User: The target is an acyl-CoA thioesterase from Bacillota, and the binder is a nanobody. Every pose and verdict discussed here is a structure prediction model's reading of the interface; nothing has been measured in a lab.
Target sequence: MIMTKRWQDSYTEQVQILMPEHINGANRLFGGRLLSWIDVVAAVTARRHSGYDVTTACVDHLQFLGPAHMNDTVLLTGRITWTGRTSMEVRVDTYTETRGVRKHVNRAYLVMVAIDENETPVKVPSLLIETEEDKAEWEAAEKRKEERNRKRAEG
Starting nanobody, numbered sequentially along the chain: EVQLVESGGGLVQAGDSLRLSCTASGRTLSIRAMAWFRQAPGKEREFVSVIRWIDGSTDYADSVRGRFSISADSAKNTVYLQMNSLKPEDTAVYYCAVRLNFSFRLSRREGSYSHWGQGTQVTVSS

The predicted pose of the binder on its target:
């Protein structure tokens, strides 16, 4: 197993065209559909990093903002921001493109866990921290993890 | 939280058909797969069928493949199990289950499903 990987090694893009079944009566992207696309992009990103199937452990900081129109292009991007022993955080950015104008409309963070054929967690490669931006993303991910742990303890 | 309500069970004769429904309510945006399991008296609960929400992929236990068909209406958060050519061996309580985390696999394992319905009885007489 490769012991360390760069986030660029697993970077993932997915493009969708908005169809009538994707849009509600208020001309907005159907929220459950977007969540499903985000989850898949995160899962592909994490599978590429880990080399194993993955499952979503939690979704954090999901915000769906803004209008969507039929025939808009939706672009989703996924990158690893942080790794633990068996887990990975993936940042998923969502953009819409209308008449050639791209707008950032959502950023979500998902914690993915690598699993074997028995759905038992397995070790993942470490993430190489190369730039100040990589370090900042790692540190922010650790703060998100601490906040999740604090909320879980309070509940 | 997610609540599941099964319906459509009953008493039928061998060879008949029956359609089960399961409707999810509550925090349904997290639904990733829905499955049917069944438990006959004195036996362990066993996998019947599953459908993955995003793409409609399905899997079936060998004992029901070709006779049962699972489908979903995601707008209504409802899964259906069409059971054709019913046999006395299909007699069981049928449970609906939901998976709230994404997986590339269509899992047959009970542990992959976090919330369960109360079950609906299906009885097939000879």
């Amino acid at each position: 197993m490769i012991m360390t990987k760069r986030w660029q090694d697993s970077y993932t893009e997915q493009v969708q065209i908005l169809m009538p079944e994707h849009i509600n009566g208020a001309n907005r992207l159907f929220g459950g559909r977007l969540l499903s696309w985000i989850d898949v992009v995160a899962a592909v990103t994490a599978r590429r990093h880990s080399g194993y199937d993955v499952t979503t452990a939690c979704v954090d900081h999901l915000q769906f903002l803004g209008p969507a129109h039929m025939n808009d292009t939706v672009l989703l991007t996924g990158r690893i921001t942080w790794t633990g022993r068996t887990s990975m955080e993936v940042r998923v950015d969502t953009y819409t493109e209308t008449r050639g104008v791209r707008k950032h409309v959502n950023r979500a963070y998902l914690v993915m866990v690598a699993i074997d054929e028995n759905e038992t967690p397995v070790k993942v490669p470490s993430l190489l921290i190369e730039t100040e931006e990589d370090k900042a993303e790692w540190e922010a991910a650790e703060k998100r993890k601490e906040e999740r742990n604090r909320k879980r303890a309070e509940g | 939280e997610v609540q599941l309500v099964e319906s459509g069970g009953g008493l039928v004769q061998a060879g008949d058909s029956l359609r089960l429904s399961c409707t999810a309510s509550g925090r349904t945006l997290s639904i990733r797969a829905m499955a049917w399991f069944r438990q006959a008296p004195g036996k362990e609960r066993e996998f019947v069928s599953v459908i993955r929400w995003i793409d409609g992929s399905t899997d079936y236990a060998d004992s029901v493949r070709g006779r049962f068909s699972i489908s979903a209406d995601s707008a209504k958060n409802t899964v259906y199990l069409q059971m054709n050519s019913l046999k006395p061996e299909d007699t069981a309580v049928y449970y609906c289950a939901v998976r709230l985390n994404f997986s590339f696999r269509l899992s047959r394992r009970e542990g992959s499903y976090s919330h369960w319905g109360q079950g609906t009885q299906v009885t097939v007489s000879s």
I'm planning to introduce R109P, in CDR3. What happens to binding?

Model: Binding is predicted to decrease. In the parent sequence, the R109 side chain hydrogen-bonds to the backbone of N118, in a target loop. P109 loses that bond and only grazes the neighbouring E119. Proline's small, nonpolar ring probably can't replace arginine's long, polar reach. The parent sequence keeps R109.

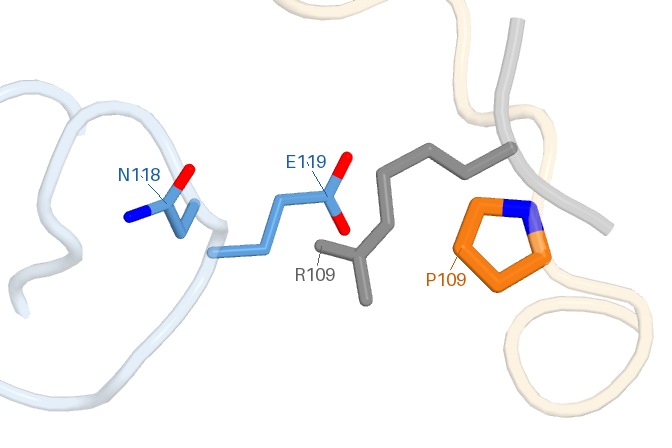
R109P, with the old side chain in gray, the new one in orange, and target residues N118 and E119 in blue. Only one of the repeated predictions is pictured each time, with dashes for its possible hydrogen bonds; the description keeps to bonds found in a majority of the models.

User: Is this binder improved by L29F + N101F, one edit in CDR1 and one in CDR3?

Model: It appears not; binding is predicted to worsen by a wide margin. In the parent sequence, L29 sits against G32 on a target helix, while the N101 side chain hydrogen-bonds to T55 and to the backbone of T56, on a strand. In the variant, the model can't place either phenylalanine reliably. Phenylalanine has no polar group to stand in for asparagine's amide, which may be part of the trouble, but the two edits came together and can't be judged separately. Neither is carried forward.

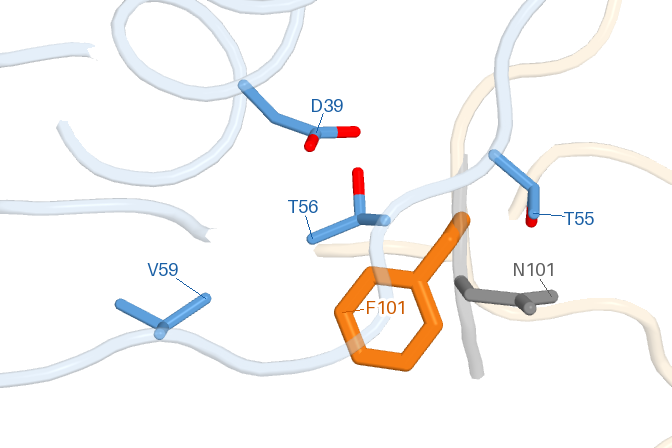
N101F beside target residues D39, T55, T56 and V59.

User: Categorise N101D: affinity-enhancing, affinity-reducing, or affinity-neutral.

Model: Affinity-reducing, and strongly so, by prediction. This time the edit stands alone. N101 bonds to T55 and to the backbone of T56 and also rests against T56; D101 has no dependable position in the model. The two side chains are nearly the same size, so the likely culprit is the swap of a neutral amide for a negative charge. The parent sequence keeps N101.

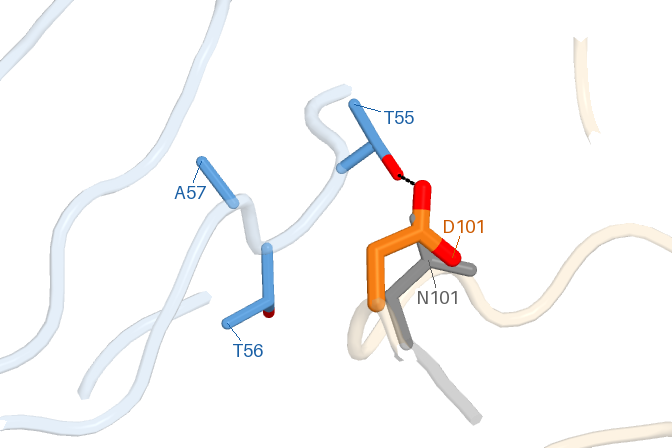
N101D beside target residues T55, T56 and A57.

User: I'm planning to introduce R105V, also in CDR3. What happens to binding?

Model: Binding is predicted to increase. That may surprise, because R105 looks busy: it forms a salt bridge with D53, hydrogen-bonds to the backbone of D116 and E117, and lies against E117. V105 gives all of that up and nestles against I115 and E119 instead. Elsewhere, R32 gains contact with S36, S103 with T55, and the backbone of F102 gains a hydrogen bond to D39, while I54 loses its contact with S36. One plausible reason is that valine's nonpolar side chain suits I115 better than a charged one does. V105 joins the parent sequence.

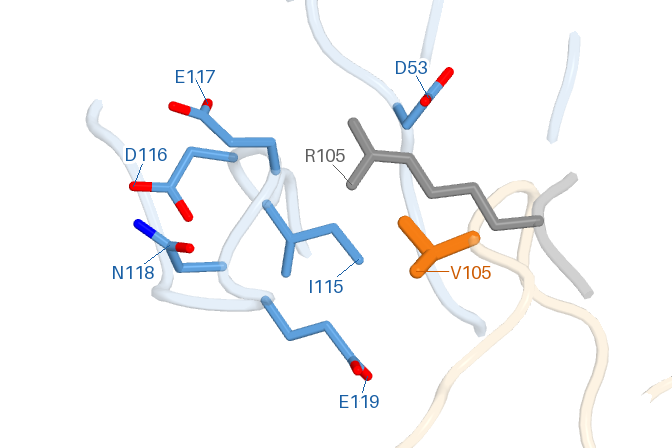
R105V beside target residues D53, I115, D116, E117, N118 and E119.

User: With V105 in place, is this binder improved by F102I + S107R, both in CDR3?

Model: It appears so; binding is predicted to improve. F102 touches D39 and A43, and its backbone bonds to D39, T55 and T56. I102 keeps only the T55 backbone bond, but its side chain now reaches D39, V40, A43 and T55. At the other position, S107 has a single hydrogen bond to E119. R107 builds a salt bridge with D53, hydrogen-bonds to the backbone of D116 and E117, and lies along E119, much the role R105 had at the start. A positive charge among these acidic residues makes sense, though the gain belongs to the pair. Nearby, S103 picks up a hydrogen bond to D53, and R99 a salt bridge with E119. Both edits join the parent sequence.

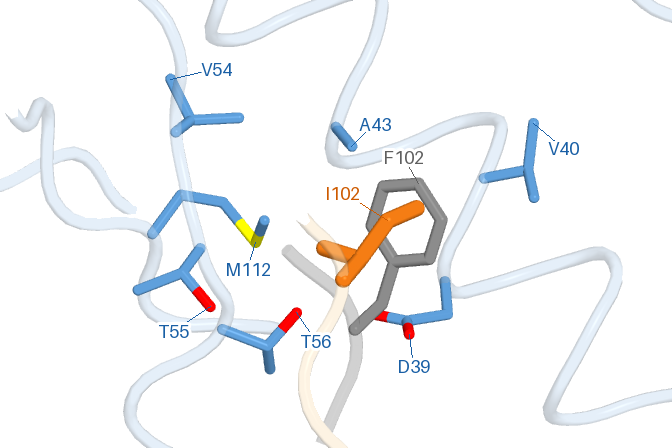
F102I beside target residues D39, V40, A43, V54, T55, T56 and M112.

User: Categorise S103R + V105I: affinity-enhancing, affinity-reducing, or affinity-neutral.

Model: Affinity-reducing, with a large predicted drop. In the parent sequence, S103 hydrogen-bonds to D53 and V105 now leans on that same aspartate. The model loses a trustworthy placement for both R103 and I105. Arginine's charge could in principle suit D53, so its much greater bulk is the likelier problem, if that edit is to blame at all; the pair doesn't say. S103 and V105 stay.

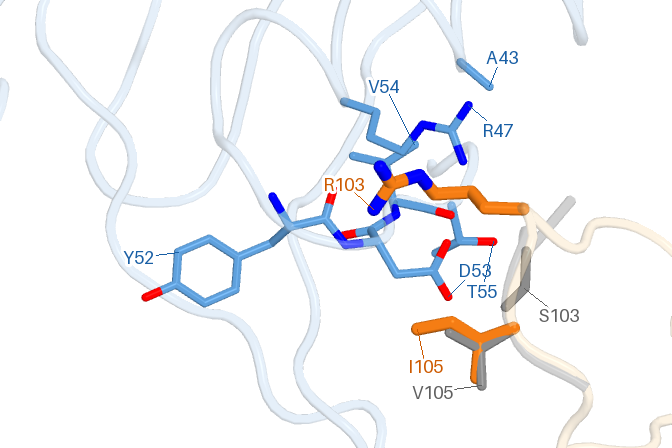
S103R and V105I, laid onto the earlier design's pose, with target residues A43, R47, Y52, D53, V54 and T55.

User: I'm planning to introduce R32G + V105K, in CDR1 and CDR3. What happens to binding?

Model: Binding is predicted to decrease sharply. R32 forms a salt bridge with D39 on a target helix and rests against S36; G32, with no side chain, holds no lasting contact with the target. K105 merely brushes D53, despite its opposite charge. L29 also loses G32 of the target, and I102 loses its packing on T55. The missing salt bridge is a reasonable suspect, but the lysine may share the blame. The parent sequence is unchanged.

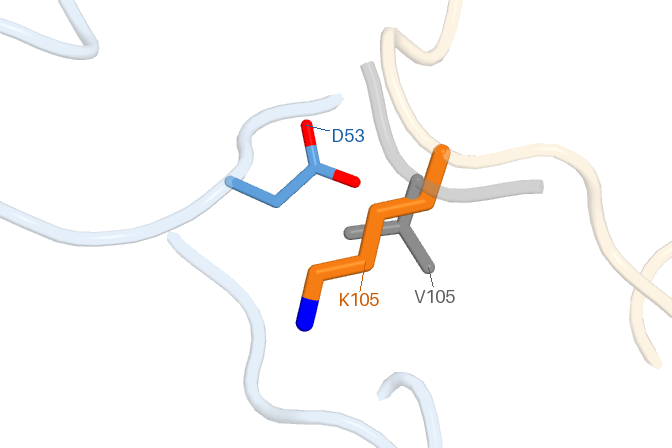
V105K beside target residue D53.

User: Is this binder improved by S112N, near the end of CDR3?

Model: It appears not; binding is predicted to be far worse. Yet S112 hydrogen-bonds to E119, and N112 does too. The contacts therefore don't explain the drop. Asparagine is larger than serine, and that extra size may be poorly tolerated here, but this is only a guess. S112 stays.

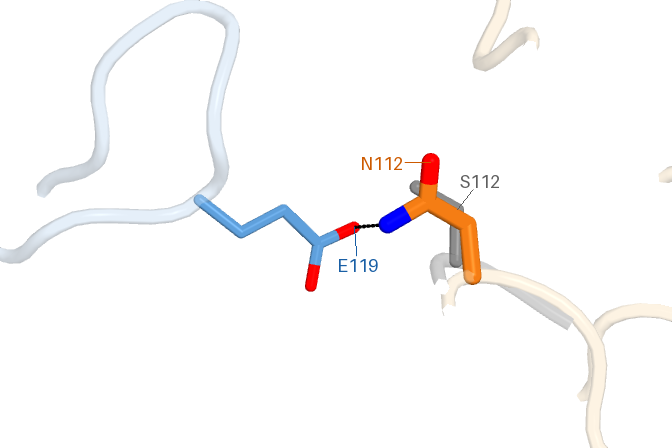
S112N beside target residue E119.

User: Categorise N101F + F104Y, both in CDR3: affinity-enhancing, affinity-reducing, or affinity-neutral.

Model: Affinity-reducing, again by a large predicted margin. In the current parent sequence, N101 only lightly touches T55 and T56. F104 is more deeply engaged: its ring packs against A43, V44 and R47 on a helix, and its backbone bonds to D53. Neither new side chain gets a reliable position. Tyrosine would bring a polar hydroxyl towards the largely nonpolar A43 and V44, which may not suit them, but the variant can't separate that from the effect of F101. Both original residues remain.

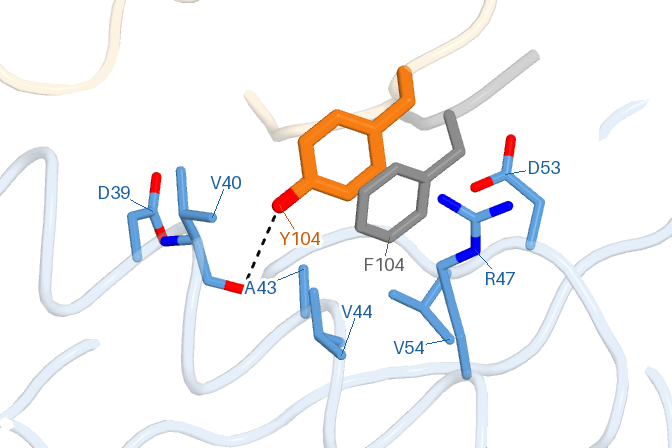
F104Y beside target residues D39, V40, A43, V44, R47, D53 and V54.

User: I'm planning to introduce R107T + S112F. What happens to binding?

Model: Binding is predicted to decrease greatly. R107 has its salt bridge with D53, its bonds to the backbone of D116 and E117, and its contact with E119; S112 has its hydrogen bond to E119. The model finds no dependable placement for T107 or F112. Threonine lacks the positive charge that D53 pairs with, and phenylalanine can't hydrogen-bond through its side chain, so either loss could matter. The parent sequence keeps R107 and S112.

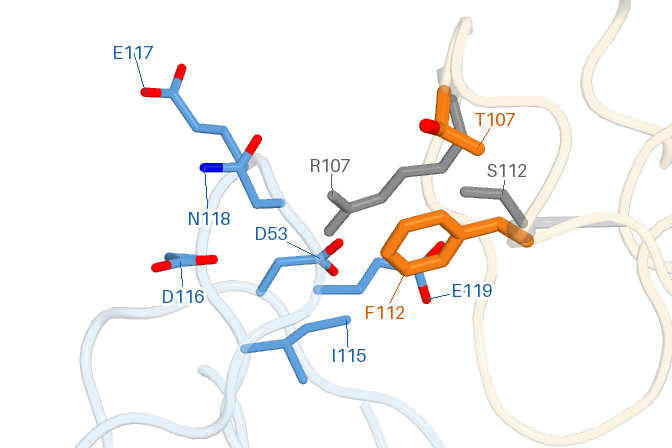
R107T and S112F, laid onto the earlier design's pose, with target residues D53, I115, D116, E117, N118 and E119.

User: Is this binder improved by S103R + S112R?

Model: It appears not; a much weaker binder is predicted. Two small serines, one bonded to D53 and the other to E119, give way to two arginines that the model can't position with confidence. Both partners are acidic, so charge alone would seem favourable; the added bulk is a more likely obstacle. Which arginine does more harm is unknown. Both serines stay.

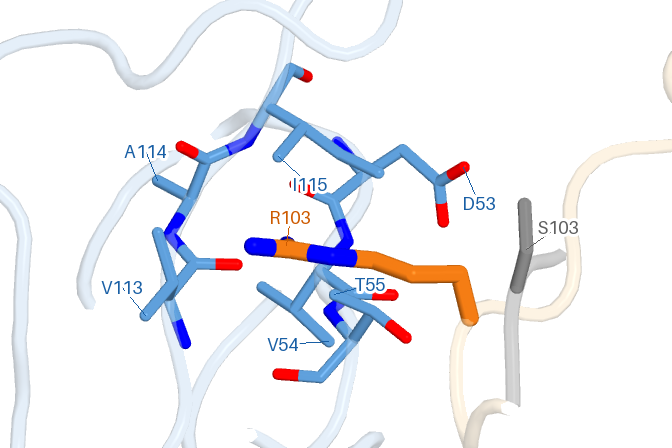
S103R, laid onto the earlier design's pose, with target residues D53, V54, T55, V113, A114 and I115.

User: Categorise L29A + I54V, in CDR1 and CDR2: affinity-enhancing, affinity-reducing, or affinity-neutral.

Model: Affinity-neutral, by prediction. L29 packs against G32 and I54 against V40, both on target helices. A29 and V54 are smaller and make only glancing contact with those same residues. Trimming both side chains together costs little, which suggests that these contacts are peripheral. With no gain to keep, L29 and I54 stay in the parent sequence.

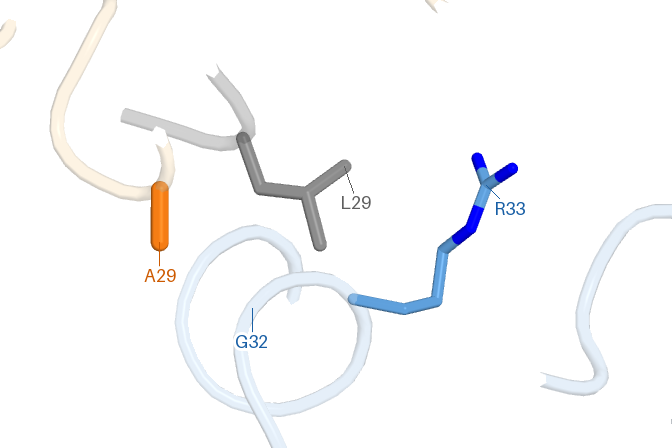
L29A beside target residues G32 and R33.

User: I'm planning to introduce R107K + R109V. What happens to binding?

Model: Binding is predicted to fall steeply. R107 is the well-connected residue here, bridging D53 and bonding to the backbone of D116 and E117, while R109 now just skims N118. Neither K107 nor V109 settles into a reliable position. Lysine keeps the positive charge, so if that edit is responsible, charge alone isn't enough at 107; the valine could also contribute. Neither edit is carried forward.

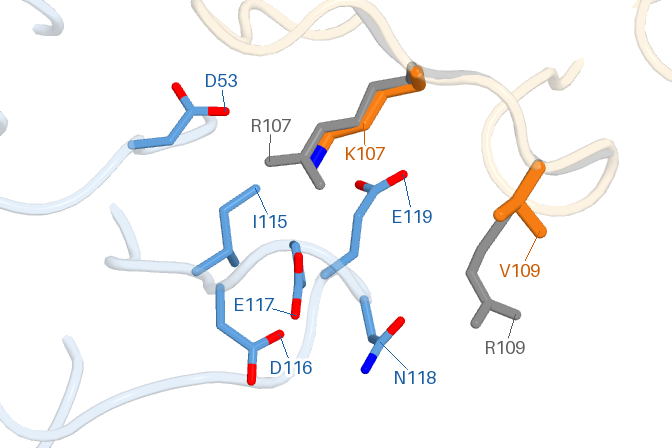
R107K and R109V, laid onto the earlier design's pose, with target residues D53, I115, D116, E117, N118 and E119.

User: Is this binder improved by N101E?

Model: It appears not; binding is predicted to worsen. N101 has only light contact with T55 and T56 in this parent sequence, and E101 keeps just a faint touch on T55. So little contact changes that it hardly accounts for the result. As with N101D, a negative charge replaces a neutral amide, and that may be what this spot disfavours. N101 stays.

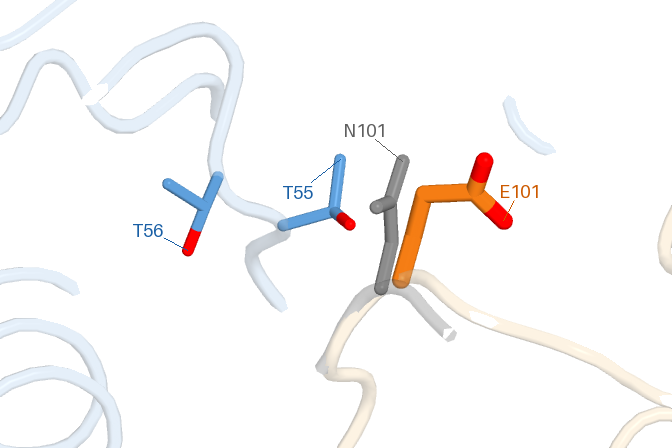
N101E beside target residues T55 and T56.

User: Categorise L29N + I54F: affinity-enhancing, affinity-reducing, or affinity-neutral.

Model: Affinity-enhancing, by prediction. Both positions hold their old partners: N29 rests on G32 as L29 did, and F54 on V40 as I54 did. R32 adds packing on D39 to its salt bridge, while R107 drops its bond to the backbone of D116 but keeps the one to E117. Phenylalanine offers V40 a broader nonpolar surface, which may help, though the improvement can't be divided between the two edits. N29 and F54 both join the parent sequence.

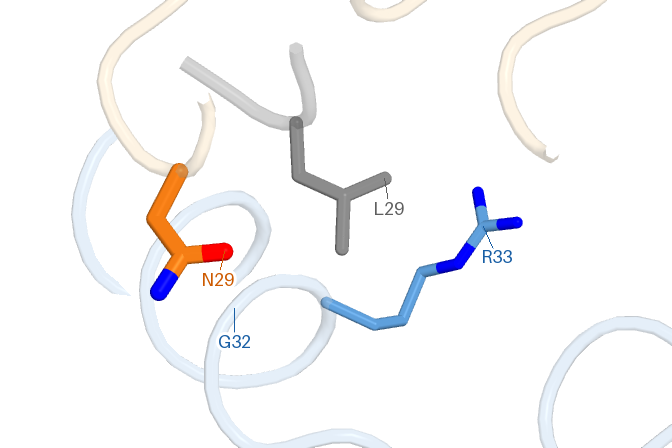
L29N beside target residues G32 and R33.

User: I'm planning to introduce I102N + V105R. What happens to binding?

Model: Binding is predicted to drop severely. I102 packs among D39, V40, A43 and T55, and V105 sits against D53. The model has no confident placement for either N102 or R105. A polar asparagine is a poor match for V40 and A43, a likely part of the cost, but the arginine arrives with it. The parent sequence keeps I102 and V105.

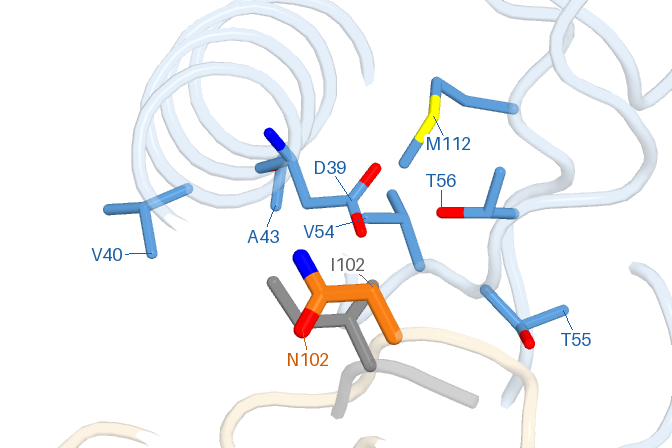
I102N beside target residues D39, V40, A43, V54, T55, T56 and M112.

User: Is this binder improved by R32H + V105H?

Model: It appears not; binding is predicted to be much worse. H105 does well on paper, packing on D53 with a backbone hydrogen bond to it as well, and R107 regains its bond to the backbone of D116. H32, however, makes no stable contact with the target, so the salt bridge with D39 is gone. Histidine is shorter than arginine and mostly uncharged at neutral pH, which probably explains that loss. The contacts point towards position 32, without proving it. Neither histidine is kept.

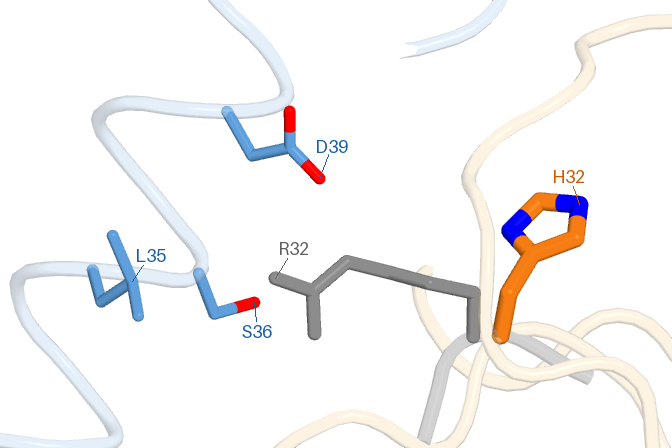
R32H beside target residues L35, S36 and D39.

User: Categorise I102F, on its own: affinity-enhancing, affinity-reducing, or affinity-neutral.

Model: Affinity-reducing, by prediction. F102 still touches D39, V40 and A43, and its backbone still bonds to T55, but the side chain no longer packs on T55. R99 gains a hydrogen bond to T55 and F104 a contact with D53, without making up the difference. The more compact isoleucine may simply fit this site better than an aromatic ring. I102 stays.

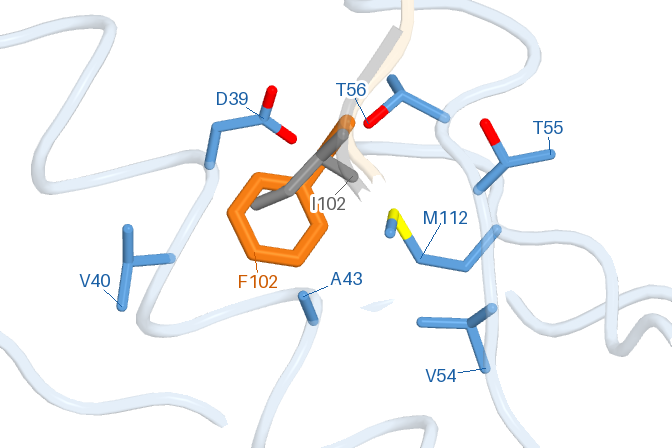
I102F beside target residues D39, V40, A43, V54, T55, T56 and M112.

User: Which sequence comes out best overall?

Model: The parent sequence as it now stands, which carries L29N, I54F, F102I, R105V and S107R. It is predicted to bind far better than the starting nanobody, with a confidently modelled interface.
Best design: EVQLVESGGGLVQAGDSLRLSCTASGRTNSIRAMAWFRQAPGKEREFVSVIRWFDGSTDYADSVRGRFSISADSAKNTVYLQMNSLKPEDTAVYYCAVRLNISFVLRRREGSYSHWGQGTQVTVSS

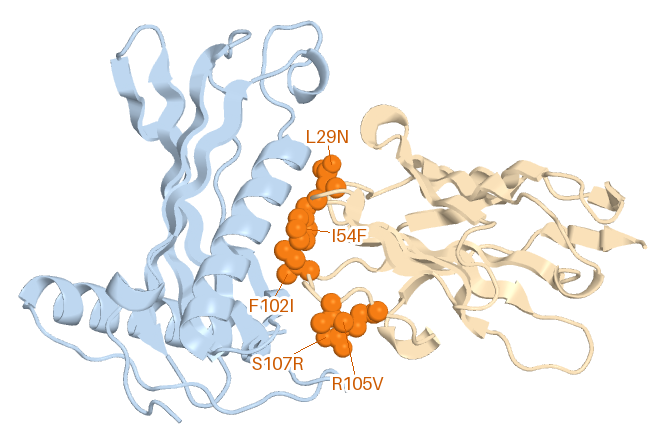
The whole final complex, with the target in pale blue, the binder in pale orange, and the side chains that differ from the start as orange spheres.

User: So what does this target want from a binder?

Model: The predictions favor a nonpolar core ringed by well-placed charges. At the core, I102 and F104 cover the target's D39, V40, A43, V44 and R47. Position 102 prefers isoleucine to phenylalanine when that swap is tested alone; asparagine there and tyrosine at 104 failed only in pairs.

Around the core, arginines meet the target's acids: R32 with D39, R107 with D53, and R99, never varied, with E119. Keep R32 and R107, since every variant replacing either is predicted to be far worse, though always with a second edit present.

More charge isn't automatically better. Position 105 favors valine over the original arginine, and isoleucine, lysine, arginine and histidine all appeared in losing pairs later. Small serines suit 103 and 112: even S112N alone is costly, while arginine at 103 was tried only in pairs.

Keep N101, avoiding acidic replacements above all, and avoid proline at 109. The edges are more forgiving: 29 and 54 tolerate trimming, and asparagine with phenylalanine there is the favored combination, its credit still shared.